Substitutions in a nanobody against a response regulatory domain-containing protein

The target was a response regulatory domain-containing protein: MKVLIVQHDQTLARLWGRHLKSRGAEVRVASGQEAATRVMLEEQIDVIVLDLMLAEGSALAVADFASYRQPHCRVVFVTDTAVFSDGSIFRHCGNACAYLPSATAPADLVAMVEHYGAHCAP

The starting nanobody, numbered sequentially rather than by an antibody scheme: QVQLVESGGGLVQAGGSLRLSCAASGFTIKFALVYWYRQAPGKEREWVAAIHVLVGATEYADSVKGRFTISRDNAKNTVYLQMNSLKPEDTAVYYCYVVDFGEYWGQGTQVTVSA

The two are predicted to dock like this:
Amino acid sequence: MKVLIVQHDQTLARLWGRHLKSRGAEVRVASGQEAATRVMLEEQIDVIVLDLMLAEGSALAVADFASYRQPHCRVVFVTDTAVFSDGSIFRHCGNACAYLPSATAPADLVAMVEHYGAHCAP
Amino acid sequence: QVQLVESGGGLVQAGGSLRLSCAASGFTIKFALVYWYRQAPGKEREWVAAIHVLVGATEYADSVKGRFTISRDNAKNTVYLQMNSLKPEDTAVYYCYVVDFGEYWGQGTQVTVSA
């Protein structure tokens, strides 16, 4: 299973990446839209862990690019904001499957990623 | 196949309480985001409460904070909405909305609060 972490906070990205790798995932990290789209142009991604606040660009544009280029890819959004607490993100992004607080325990984040990544495998 | 069945609605006097249930079948609710929405006659469907079932994190619309509590029982594959201090303006059809590999809406349960 290949996971793309799109996260501006490098400490969180390293923490999540460490826990995912310990479960056998291949992990790629990007801090913004440009880097994330470059990864998806060159590699197939099963799950994107996607912070709504990026170093540059738009998280929604990243999700939209994934739906176009890699239609099997599932998106797990992560944020500290309440902007989409009503579930509206799912009306904007058909490939979104979860919305998590940034403070989510790493074990719970890994469980979510494994759950959605299992449906990407034959 | 995914199915959501809401229950627990009914007629109640102002100041009373009801507990709504959203029972899921065809998948485990453990990983899901579950929302309660409501729709009063002639109005748009509005968000009421949300729970991330795995994490236990909850959020509420301002209009129900302090009166409504969302909770889960993973053993029963069910999410609850405890509604206290009910007001006539809470009268609506209440819908369970679930996100897990897709979006699913329940059929709704009627809540009527009389003066």

All structures and effects on binding described here were computed, not measured.

The first mutant carried F31L in CDR1, and predicted affinity fell sharply. The binder's Phe31 had rested against Ala111, Met112 and His115 on a target helix, and with leucine there the nanobody could not be placed reliably. Leucine is also hydrophobic, so this patch probably needs the size or flat shape of the phenyl ring.

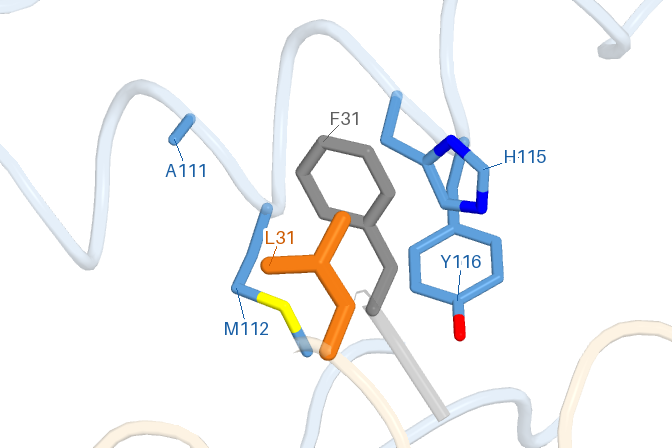
F31L beside target Ala111, Met112 and His115, with the old side chain gray, the new one orange and target residues blue. The close-ups each come from a single predicted structure, whose polar contacts are dashed; a bond that most other predictions lack is treated as absent in the text.

H52N and A57S, both in CDR2, raised predicted affinity. His52 had packed against target Leu100 and Met112, whereas the smaller Asn52 used its amide to hydrogen-bond to the backbone of target Tyr99. Ala57 had only grazed target Pro101, and Ser57 made no lasting contact. That suggests position 52 mattered more, although neither substitution was tested alone. This mutant became the working design.

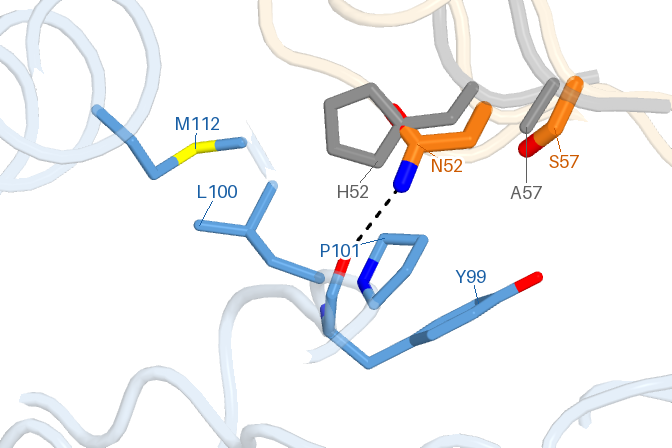
H52N and A57S with target Tyr99, Leu100, Pro101 and Met112.

With E59R in CDR2 and D100Q in CDR3, predicted affinity dropped steeply. Glu59 had hydrogen-bonded to target Ser85, and Asp100 to target His115 and Tyr116. The mutant removed both carboxylates, reversing one charge, and gave no trustworthy complex from which to tell which change cost more.

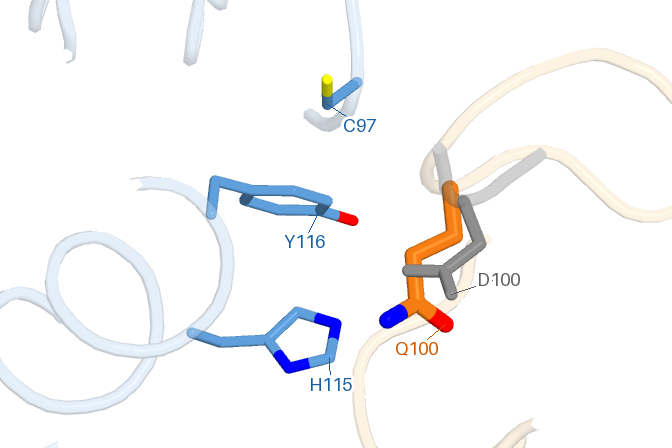
D100Q, overlaid on the working design's pose, near target Cys97, His115 and Tyr116.

K30R in CDR1 with F101Y in CDR3 left predicted affinity about where it was. Lys30 had no steady partner, and Arg30 merely brushed target Ala111. Tyr101 kept the packing of Phe101 against target His115, Tyr116 and His119 and added hydrogen bonds to His115. Keeping the ring apparently preserved the fit, but the extra bonds brought no evident gain, and the pair was not kept.

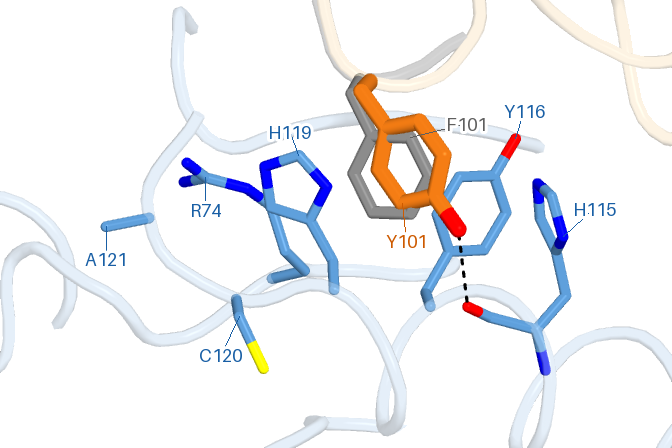
F101Y among target Arg74, His115, Tyr116 and His119.

Predicted affinity fell heavily when F31L was combined with F101N. Both binder rings had lain along the target stretch from Ala111 to His119, and without them no dependable binding mode emerged. Since F31L had already been damaging alone, this says little about asparagine at 101.

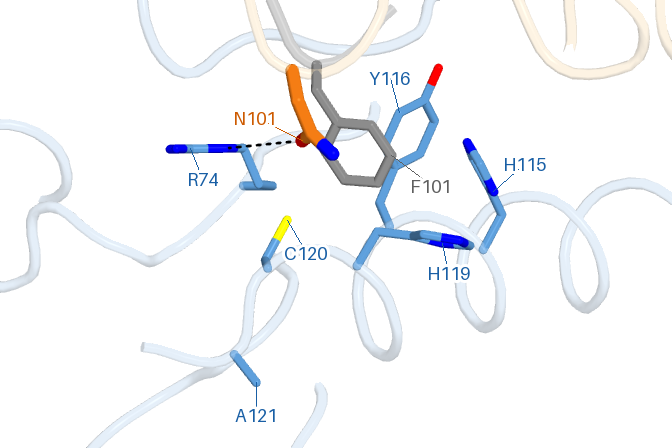
F101N with target Arg74, His115, Tyr116 and His119.

F31W with D100F also produced a large fall in predicted affinity. The working design had Phe31 against the target helix and Asp100 bonded to target His115 and Tyr116, while the mutant's placement was uncertain. Two bulkier side chains may have crowded that helix, though either could have been responsible.

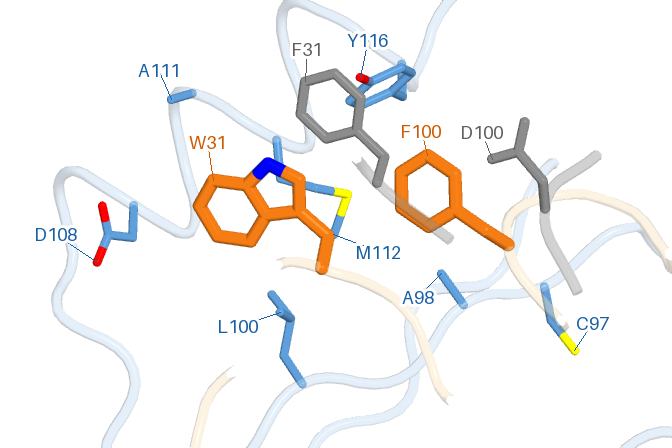
F31W and D100F near target Ala111, Met112 and Tyr116.

The single CDR1 substitution L33Q raised predicted affinity and was carried forward. Leu33 had touched target Phe90, Ala98 and Tyr99, and Gln33 kept the first two. In CDR2, Asn52 traded its backbone hydrogen bond for packing against target Leu100, while Val55 reached target Thr104 and Ser57 reached target Pro101. Glutamine can pack with its methylenes while offering a polar tip, which may suit the neighboring target strand and let CDR2 settle closer.

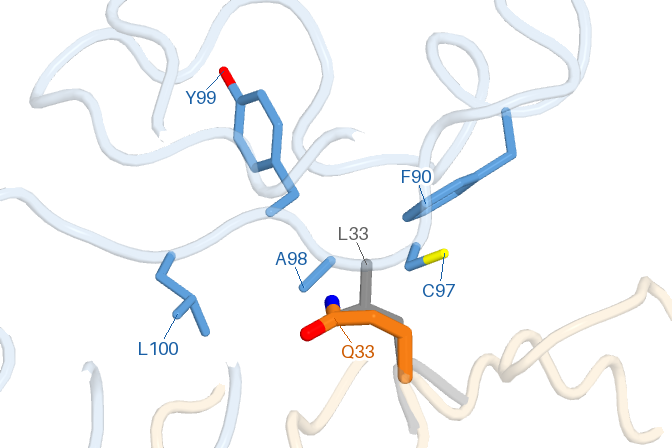
L33Q beside target Phe90, Ala98 and Tyr99.

Pairing Y35R in CDR1 with F101Y lowered predicted affinity greatly. Tyr35 had covered target Asp86, Gly87 and Phe90, but Arg35 kept only Phe90. The nanobody shifted, bringing its framework Trp47 onto target Phe84, Gly87 and Phe90, while Gln33 lost its packing and Tyr37 lost its bond to the backbone of target Asp86. Tyr101 still engaged target His115 and His119. Because F101Y had been tolerated earlier, replacing the ring at 35 with a flexible, charged chain is the likelier cause.

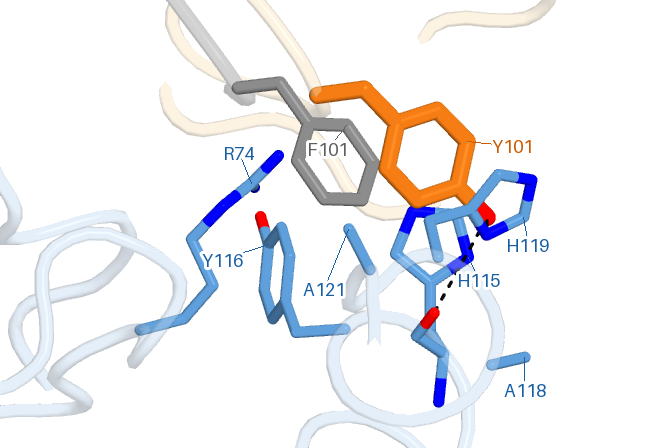
F101Y with target Arg74, His115, Tyr116 and His119.

Predicted affinity rose with T58P in CDR2 and V99R in CDR3, and both joined the working design. Arg99 retained valine's contact with target Phe90 and also hydrogen-bonded to the backbone of target Gly94 and Ala96, as a long side chain tipped with donors can. Binder Tyr37 lost its bond to target Arg91, and Glu59 its packing on target Ser85. Position 58 made no steady contact before or after, so arginine is the more obvious explanation, but proline could have helped by stiffening the backbone.

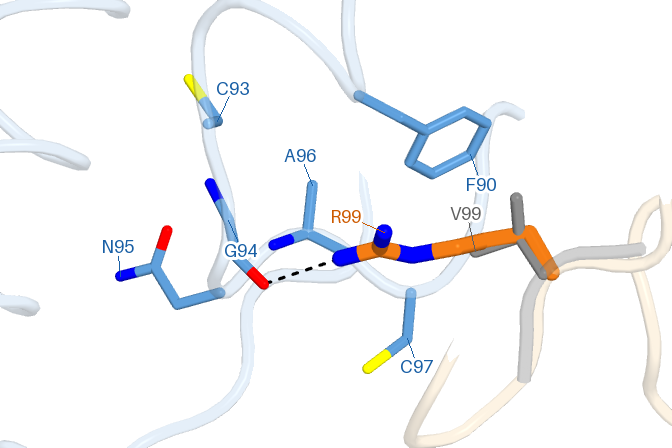
V99R near target Phe90, Gly94 and Ala96.

N52W together with F101N sent predicted affinity far down. Asn52 had sat against target Leu100, and Phe101 against target Arg74, His115 and Tyr116. No convincing complex was found for the mutant. Tryptophan may be too large for the first site, and asparagine too small and polar for the second.

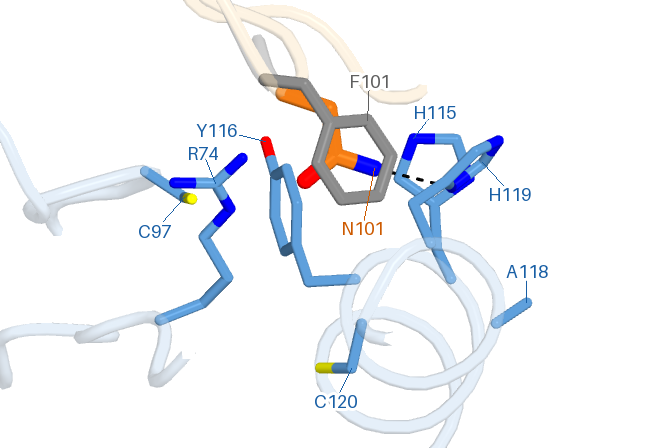
F101N beside target Arg74, His115, Tyr116 and His119.

L54I in CDR2 and F101L cut predicted affinity severely. Leu54 had contacted target Asp108 and Met112, and the beta-branched Ile54 reached only Met112. Nearby, binder Val55 and Ser57 lost their packing too. Leu101 touched target Arg74, Tyr116 and His119, but gave up His115 and the backbone hydrogen bond to Arg74. Both substitutions preserved hydrophobicity, so shape seems to matter at one or both sites.

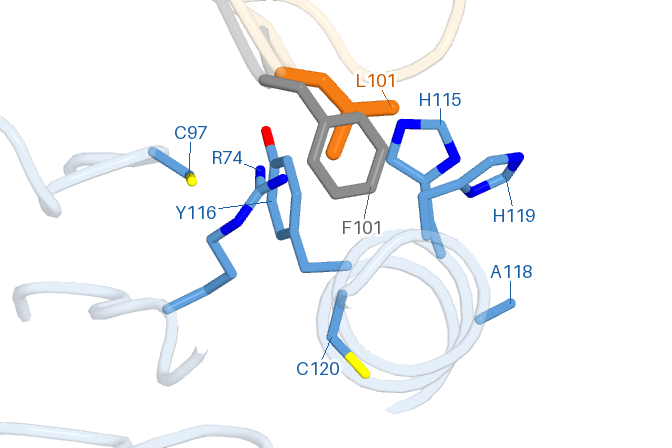
F101L among target Arg74, His115, Tyr116 and His119.

A large drop in predicted affinity followed F31M with F101I. Met31 still lay on target Ala111, Met112 and His115, but its backbone no longer bonded to target Tyr116. Ile101 touched target Tyr116 and His119 while losing Arg74 and His115. Much of the same surface was contacted, which suggests that non-aromatic chains filled it less well than the rings had.

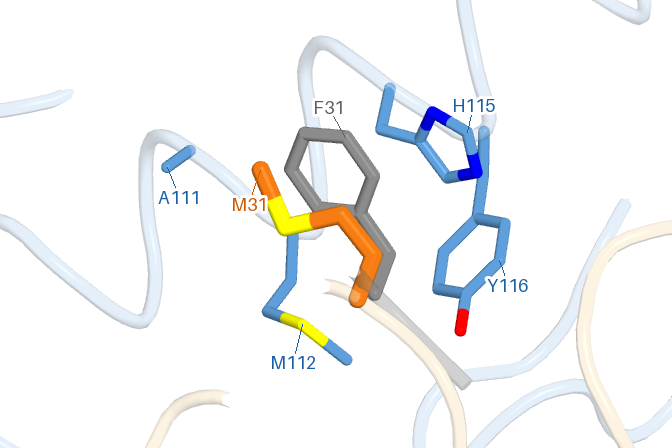
F31M with target Ala111, Met112, His115 and Tyr116.

For V55G in CDR2 with D100N, predicted affinity plunged. Val55 had packed against target Leu100 and Thr104, and binder Asp100 had bonded to target His115 and Tyr116. The mutant had no well-defined position on the target. Glycine removes the side chain and loosens the loop, a plausible cause, but its effect cannot be separated from that of D100N.

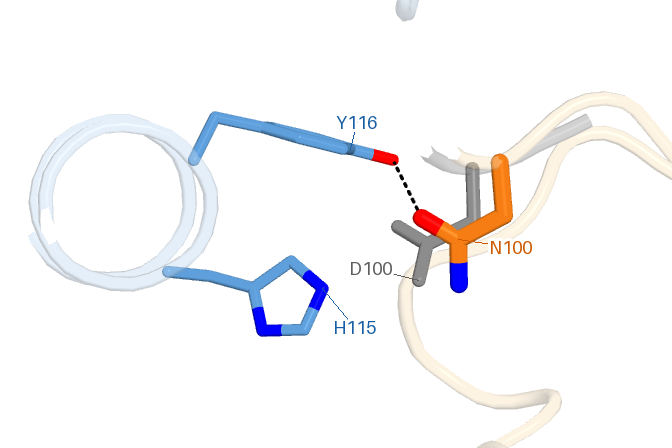
D100N next to target His115 and Tyr116.

D100S and G102E, both in CDR3, lifted predicted affinity and were kept. Ser100 stayed against target Tyr116 without either of aspartate's hydrogen bonds, so those bonds were dispensable here, and their loss alone may not explain the earlier falls involving this position. Binder Phe31 gained packing on Tyr116, perhaps because serine left more room. Glu102, like the glycine before it, had no steady target contact, and binder Arg99 came close to target Arg74, a normally unfavorable pairing of like charges. The contacts explain this gain only in part.

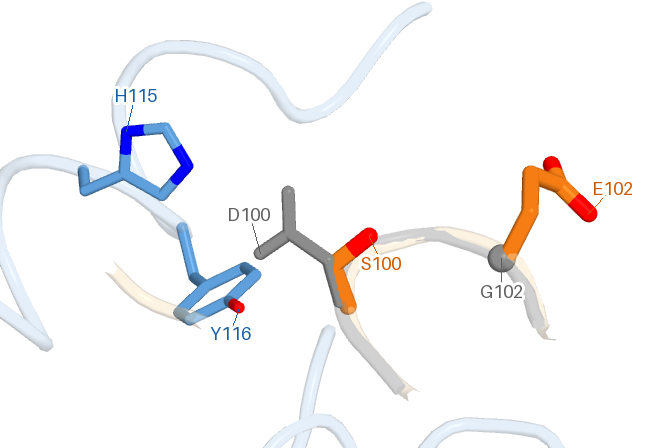
D100S and G102E with target His115 and Tyr116.

On its own, A50L in CDR2 made predicted affinity fall a long way. Ala50 had scarcely reached target Ser85, and Leu50 packed against it. Other contacts rearranged: binder Asn52 regained its bond to the backbone of target Tyr99, and binder Val53 and Phe101 picked up target Met112 and Cys120, respectively. However, Asn52 and Val55 came off target Leu100, and Phe31 lost its packing on target Tyr116. The added bulk probably disturbed contacts worth more than those it created.

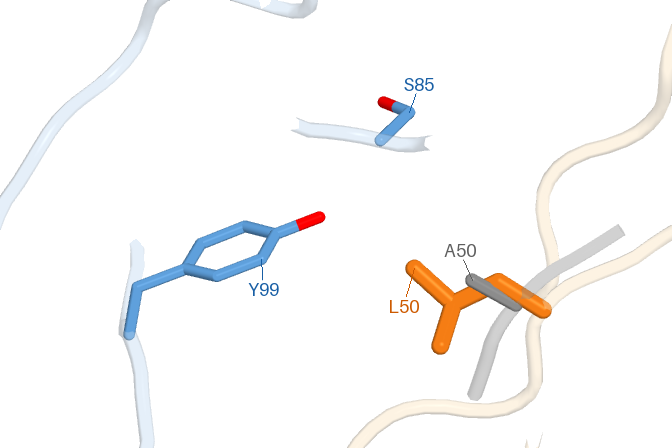
A50L near target Ser85 and Tyr99.

Y35Q with F101Q reduced predicted affinity drastically. Gln35 kept target Phe90 but lost Asp86 and Gly87, and Gln101 only skimmed target Arg74 and Cys120 in place of the ring's broad packing. The nanobody shifted much as it had with Y35R, its Trp47 moving onto target Phe84, Gly87 and Phe90 and its Tyr37 releasing target Asp86. The repeated pattern suggests that Tyr35 helps set the binding orientation, although both mutants also changed position 101.

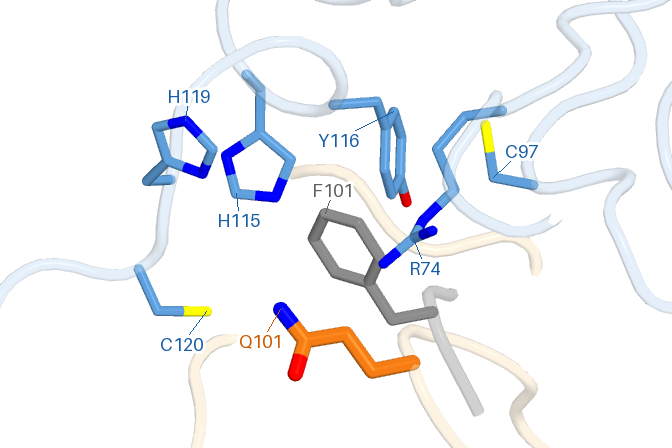
F101Q with target Arg74, His115, Tyr116, His119 and Cys120.

The best design overall carried L33Q, H52N, A57S, T58P, V99R, D100S and G102E, and its predicted affinity was far above that of the starting nanobody, with a confidently modelled interface.

Its sequence: QVQLVESGGGLVQAGGSLRLSCAASGFTIKFAQVYWYRQAPGKEREWVAAINVLVGSPEYADSVKGRFTISRDNAKNTVYLQMNSLKPEDTAVYYCYVRSFEEYWGQGTQVTVSA

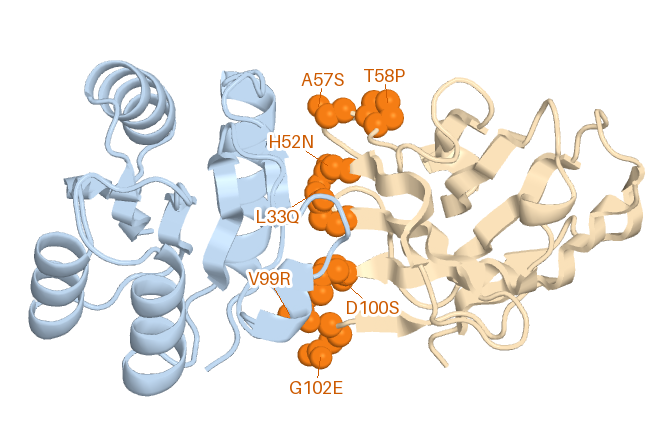
The whole final complex, with the target pale blue, the binder pale orange and side chains that differ from the start as orange spheres.

Taken together, the predictions favor a binder that lays aromatic rings along the target helix spanning Ala111 to His119. Phenylalanine was preferred at binder position 31, and phenylalanine or possibly tyrosine at 101, though 101 was never changed alone. They also favor keeping binder Tyr35 over target Asp86, Gly87 and Phe90, supported by framework Tyr37 and Trp47, and keeping binder Leu54 and Val55 on the patch formed by target Leu100, Thr104, Asp108 and Met112.

Between those anchors, the predictions favor polar side chains that can both pack and reach the target's backbone: glutamine at 33, which in the final complex bonded to target Tyr99, and arginine at 99, bonded to target Gly94 and Ala96. Compact binder residues suited positions 50, 52 and 100, where the best design had alanine, asparagine and serine. The clearest things to avoid are leucine at 31 or 50, each of which sharply lowered predicted affinity by itself. The paired mutants also argue against removing the rings at 35 and 101 or stripping the side chain from 55.